The target was a probable zinc-binding domain-containing protein from Betaproteobacteria.

Target sequence: MAKKHVLVNPENLHPTNSYGTPDFVKRGYYVDMAFNCKFCGAAQVWSETQQKWWYESAKGDVWTKAVLCRPCRKREQARRAAAREVHLAGLAAKRKNAA

Starting binder: GILARTTRNFIRRNSRRMNRAIRKFFKEVAADLLEAELVAEENGGGPVDPLKVMQRVAMLHFPDMSDEELETLGELFSELAAELAAAAAAAASN

All structures and effects on binding described here were computational predictions, and none was measured.

## Mutant 1: F62I/D67P

In the binder, F62 in helix 3 rested on target W53, and D67 in helix 4 lay against target T49. For the F62I/D67P variant, the predicted strength of binding grew greatly, and it became the best design so far. I62 reached target W46 and W54 as well as W53, while P67 had no stable contact. Fuller burial among the tryptophans was a plausible cause, although the two mutations were not separated.

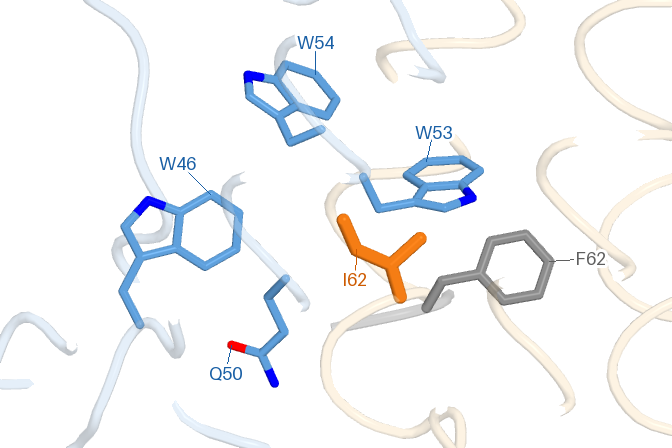
Binder F62I beside target W46, Q50, W53 and W54, with the old side chain gray, the new one orange and target residues blue. Throughout, dashed lines are the polar contacts of just the one model drawn; the text goes by what most predictions agree on, which may be fewer bonds.

## Mutant 2: D32Q/D64Q

Binder D32, in helix 2, formed salt bridges with target R80 and R84, and binder D64, in helix 3, with target R70, R73 and K74. The D32Q/D64Q change sharply decreased predicted affinity and was discarded. Q32 made no lasting contact, and Q64 only leaned on R70. Removing both charges from this basic surface may have been too costly, but the share of each was unknown.

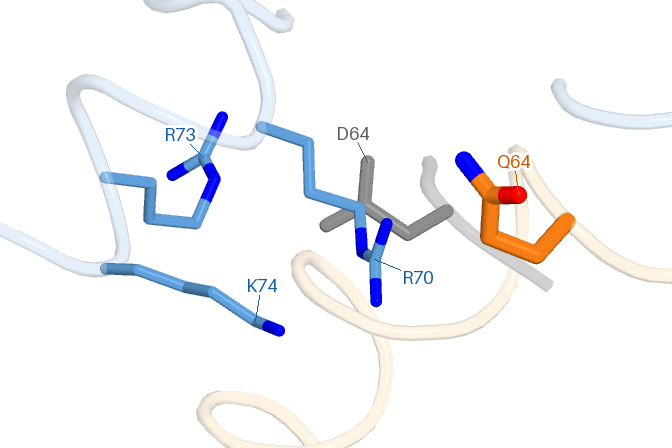
Binder D64Q with target R70, R73 and K74.

## Mutant 3: V39G/M59W

Binder V39, in helix 2, grazed target H87 and L91, while M59, in helix 3, nestled among target W46, W54, K65 and A66. With V39G/M59W installed, the design was predicted to be a far inferior binder and was dropped. W59 kept those neighbours and added target T64, but binder I62 lost target W46. The bulky indole may have crowded the site, or glycine may have destabilized helix 2.

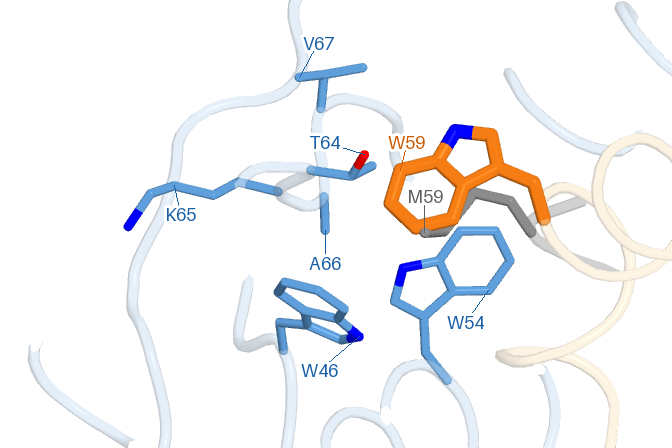
Binder M59W with target W46, W54, T64, K65, A66 and V67.

## Mutant 4: I62L

Binder I62 touched target W46, W53 and W54. The I62L mutant was modelled as a looser binder than the best design so far, so isoleucine stayed. Leucine met target Q50 and W53 but missed W46 and W54. Since the two side chains are isomers of similar hydrophobicity, shape and reach toward the tryptophans probably made the difference.

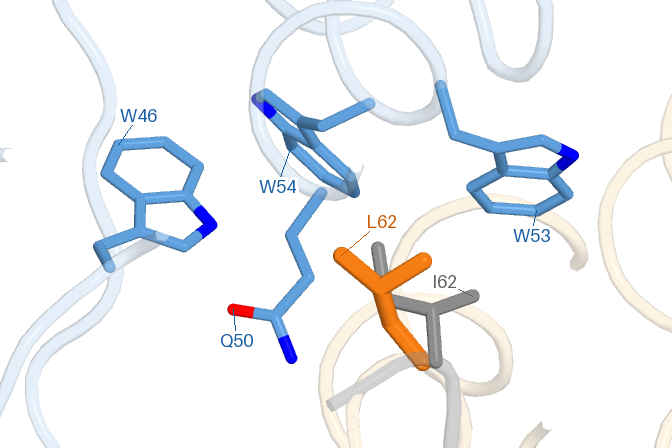
Binder I62L with target W46, Q50, W53 and W54.

## Mutant 5: A58R

Binder A58, in helix 3, sat against target W53. A58R was a large loss for predicted binding and was rejected. The arginine touched W53, W54 and A58 of the target and hydrogen-bonded to the backbone of the last. However, binder F77 lost its contact with W53, and binder L70 its backbone hydrogen bond to it. The long side chain apparently disturbed a close fit that alanine had allowed.

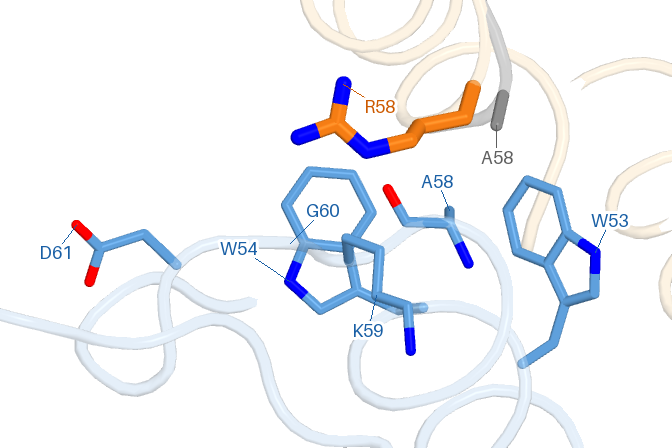
Binder A58R with target W53, W54, A58, K59, G60 and D61.

## Mutant 6: L38D/L60A

Binder L38, in helix 2, brushed target L88, L91 and R95. Binder L60, in helix 3, lay along target R73, E76 and Q77, with backbone hydrogen bonds to R73 and Q77. For the L38D/L60A variant, computed binding strength shrank greatly, and both leucines were retained. A60 kept only the bond to R73 and contact with Q77, and D38 merely skimmed L91. Lost nonpolar surface at either position could have been responsible.

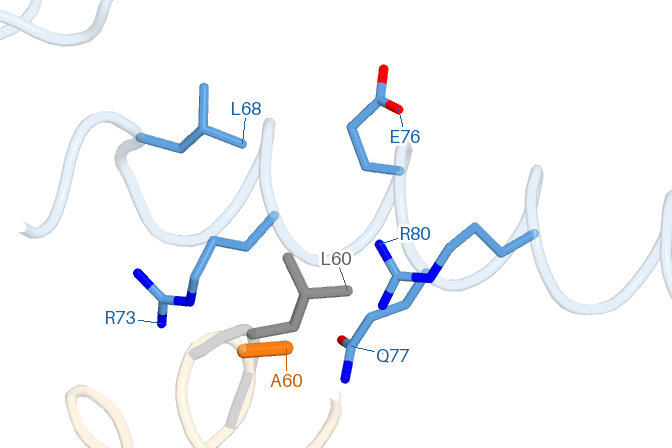
Binder L60A with target L68, R73, E76, Q77 and R80.

## Mutant 7: Q55D

Binder Q55, in helix 3, touched target W54 and hydrogen-bonded to the backbone of target A58 and K59. The Q55D change decreased predicted affinity and was not kept. Aspartate rested on target W54 and A58 but formed neither bond. It is shorter than glutamine and lacks the amide donor, which probably left it unable to engage that backbone.

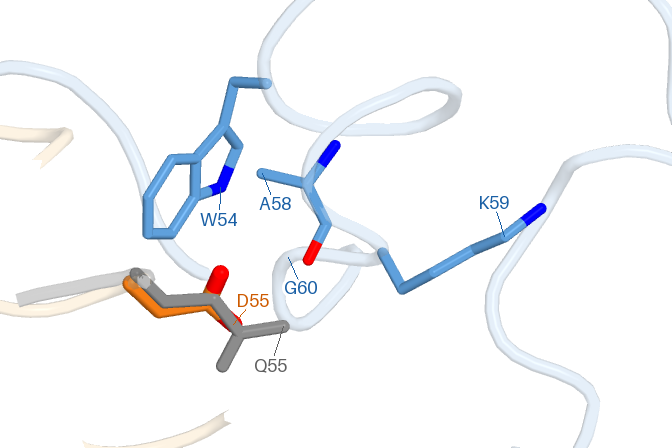
Binder Q55D with target W54, A58, K59 and G60.

## Mutant 8: I62H

Binder I62 was still seated against target W46, W53 and W54. With I62H installed, the design was predicted to be a superior binder, and it became the best design so far. Histidine kept those contacts, added target Q50 and hydrogen-bonded to W46, although binder M59 no longer touched W46. The imidazole likely suited this site because it offers both a flat ring for packing and nitrogens for hydrogen bonding.

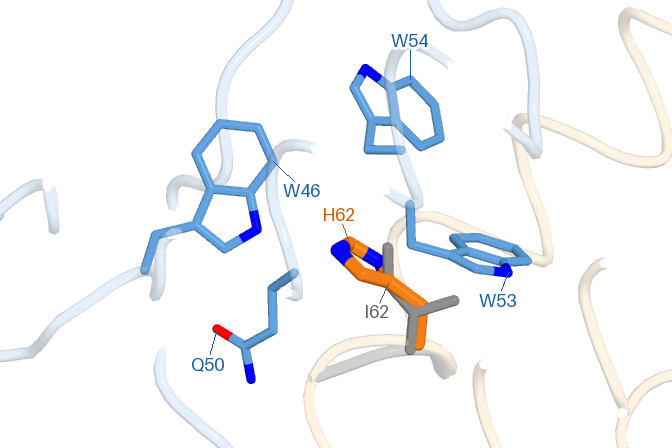
Binder I62H with target W46, Q50, W53 and W54.

## Mutant 9: V57I

Binder V57, in helix 3, had no consistent contact with the target. The V57I mutant was expected to bind on a par with the best design so far and was not adopted. Isoleucine only just reached target R80, suggesting that an extra carbon here added little useful interface.

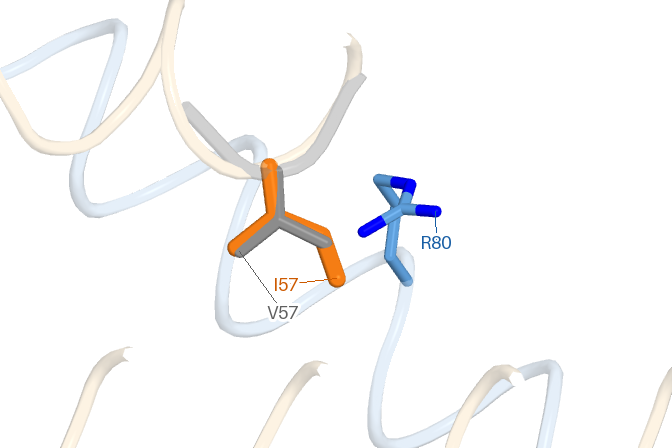
Binder V57I with target R80.

## Mutant 10: A31Q

Binder A31, in helix 2, lay against target R84. A31Q was neutral for predicted binding, and alanine remained. Glutamine rested on the same arginine without gaining a hydrogen bond, so the position seemed to have room for a longer polar side chain but little use for it.

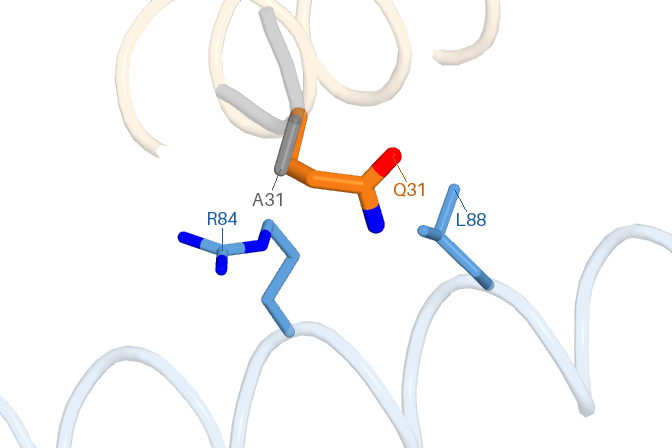
Binder A31Q with target R84 and L88.

## Mutant 11: E42R

Binder E42, in helix 2, touched target L91 and formed salt bridges with target K94 and R95. For the E42R variant, the predicted strength of binding persisted, and the mutation was set aside. R42 lay against the like-charged K94, and binder E41 also lost its bridge to R95. These ion pairs near the end of the target chain were probably exposed to solvent and contributed little.

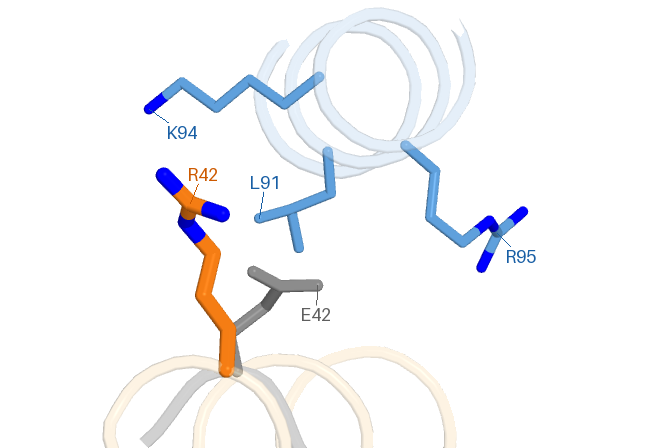
Binder E42R with target L91, K94 and R95.

## Mutant 12: R56D

Binder R56, in helix 3, pressed against target R80 despite their shared charge. The R56D change did not appreciably alter predicted affinity and was not carried forward. The short aspartate scarcely reached R80 and formed no salt bridge. Any relief from repulsion may have been offset by lost packing.

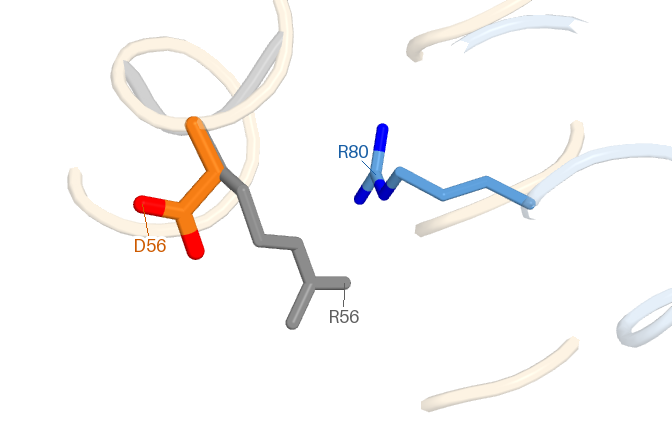
Binder R56D with target R80.

## Mutant 13: A31W

Binder A31 contacted only target R84. With A31W installed, the design was predicted to be an equivalent binder, and alanine again stayed. Tryptophan covered target R84 and L88, while binder L60 lost contact with target R73 and R80. Together with A31Q, this suggested an open position that accepted bulk without rewarding it.

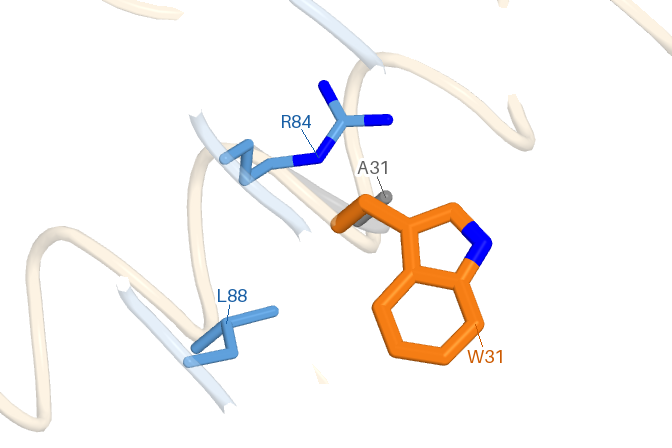
Binder A31W with target R84 and L88.

## Mutant 14: L60I/L73E

Binder L60 lay across target R73, E76, Q77 and R80, with backbone hydrogen bonds to R73 and Q77, while binder L73, in helix 4, touched target W53. The L60I/L73E mutant was modelled as far looser than the best design so far and was discarded. I60 lost both bonds and its contact with R73, E73 remained against W53, and binder H62 lost its bond to target W46. Either a β-branched residue at 60 or a charge against the tryptophan could have upset the central fit.

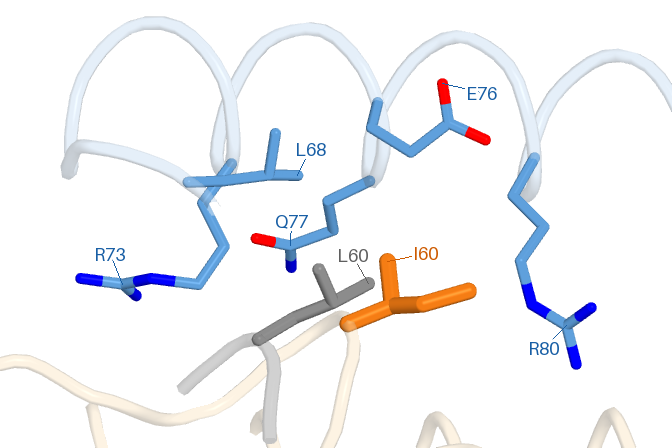
Binder L60I with target L68, R73, E76, Q77 and R80.

## Mutant 15: E28L/V39I

In helix 2 of the binder, E28 formed a salt bridge with target R84, and V39 lightly touched target H87 and L91. E28L/V39I was neutral for predicted binding and was not retained. L28 settled against target Q77 and I39 against H87, while the backbone bond from binder L60 to Q77 disappeared. The new packing may have balanced the lost polar contacts, or neither mattered much.

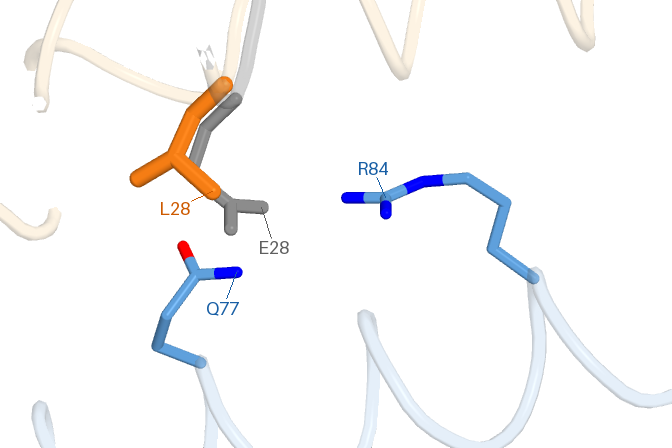
Binder E28L with target Q77 and R84.

## Mutant 16: D32Y/P63H

Binder D32 paired with target R80 and R84, while P63, in helix 3, touched target R73 and made a backbone hydrogen bond to target Q50. For the D32Y/P63H variant, computed binding strength held steady, and neither mutation was adopted. Y32 lay against both arginines and hydrogen-bonded to the backbone of target R80 and A81. H63 kept the proline's contacts and added target W46. Charge at 32 thus seemed replaceable when other contacts took over, at least alongside H63.

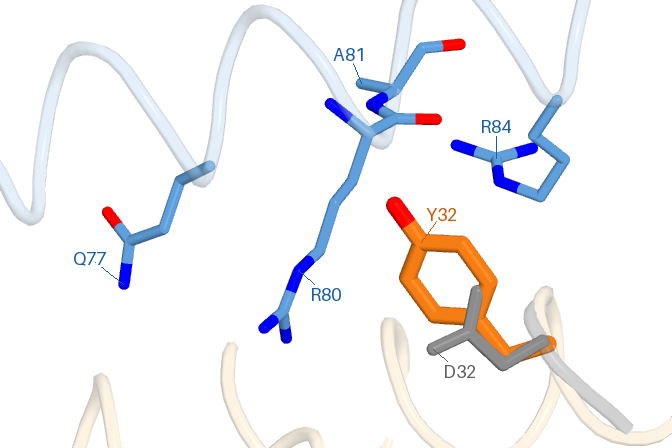
Binder D32Y with target Q77, R80, A81 and R84.

## Mutant 17: E41S

Binder E41, in helix 2, formed a salt bridge with target R95. The E41S change left predicted affinity essentially unaltered and was not kept. Serine made only glancing contact with R95. As with E42R, this suggested that ion pairs at this end of the interface were dispensable.

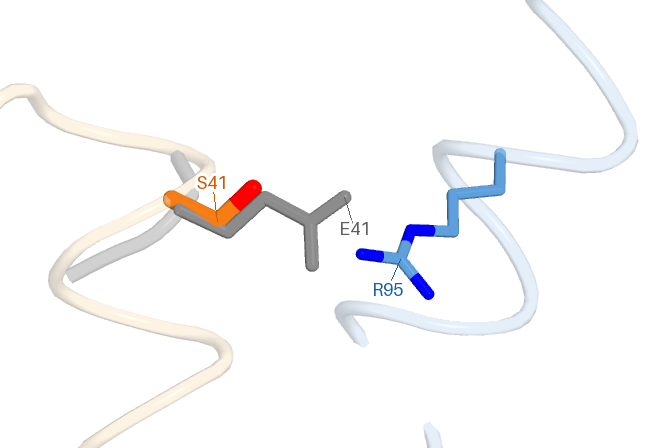
Binder E41S with target R95.

## Mutant 18: D64Q

Binder D64 touched target R70 and formed salt bridges with target R70, R73 and K74. With D64Q installed alone, the design was predicted to be an equivalent binder, and aspartate was left in place. Glutamine stayed against R70 and hydrogen-bonded to R73, which apparently sufficed. The earlier decline with D32Q/D64Q therefore probably arose from D32Q or the combination, although that design carried I62 rather than H62.

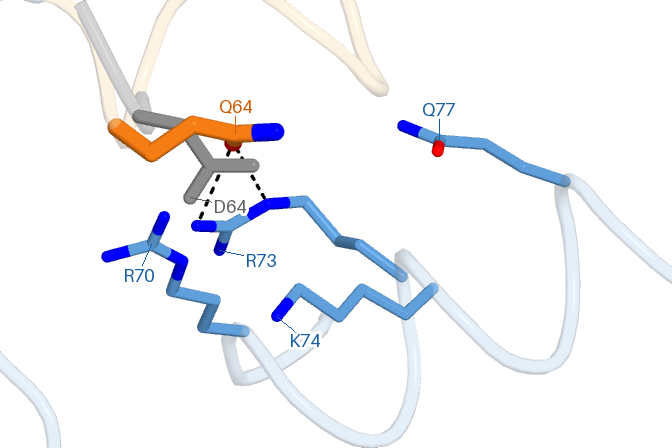
Binder D64Q with target R70, R73, K74 and Q77.

## What the predictions favored

The best design overall was mutant 8, which differed from the start by F62H/D67P. It was predicted to bind far better than the starting design, with a confidently modelled interface.

Final binder: GILARTTRNFIRRNSRRMNRAIRKFFKEVAADLLEAELVAEENGGGPVDPLKVMQRVAMLHHPDMSPEELETLGELFSELAAELAAAAAAAASN

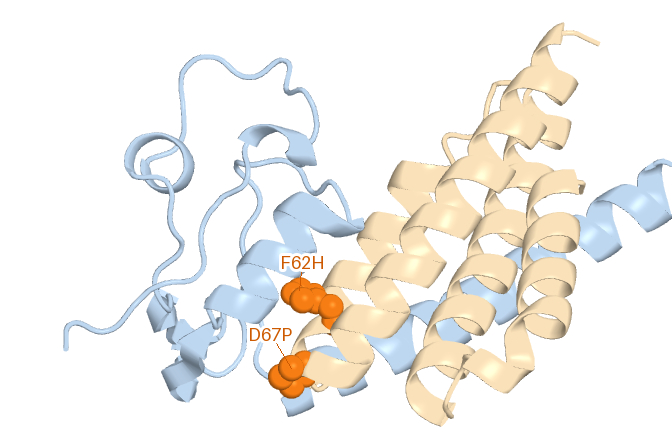
The final complex, with the target pale blue, the binder pale orange and side chains that differ from the start as orange spheres.

The predictions favored, above all, a close fit between binder helix 3 and target W46, W53 and W54. Binder position 62 did best with histidine, which touched all of these tryptophans and hydrogen-bonded to W46. Isoleucine came next, ahead of leucine. Small alanine was preferred to arginine at binder position 58, and glutamine, which bonded to the target backbone, to aspartate at 55.

Evidence from paired mutations was less certain. It supported keeping binder M59 near target W54, binder L60 along the target helix from R73 to R80, and nonpolar binder L73 against target W53. Binder position 32 appeared to need a side chain that engaged target R80 and R84, as aspartate and tyrosine did. P67 was carried forward, but its own contribution was never isolated.

Binder positions 28, 31, 41, 42, 56, 57, 63 and 64 accepted substitutions without predicted gain, so this basic target did not demand every available salt bridge. The changes to avoid were those that crowded the tryptophan patch or lost contact with it, gave up the backbone hydrogen bonds made by binder Q55, or removed the charges of binder D32 and D64 together.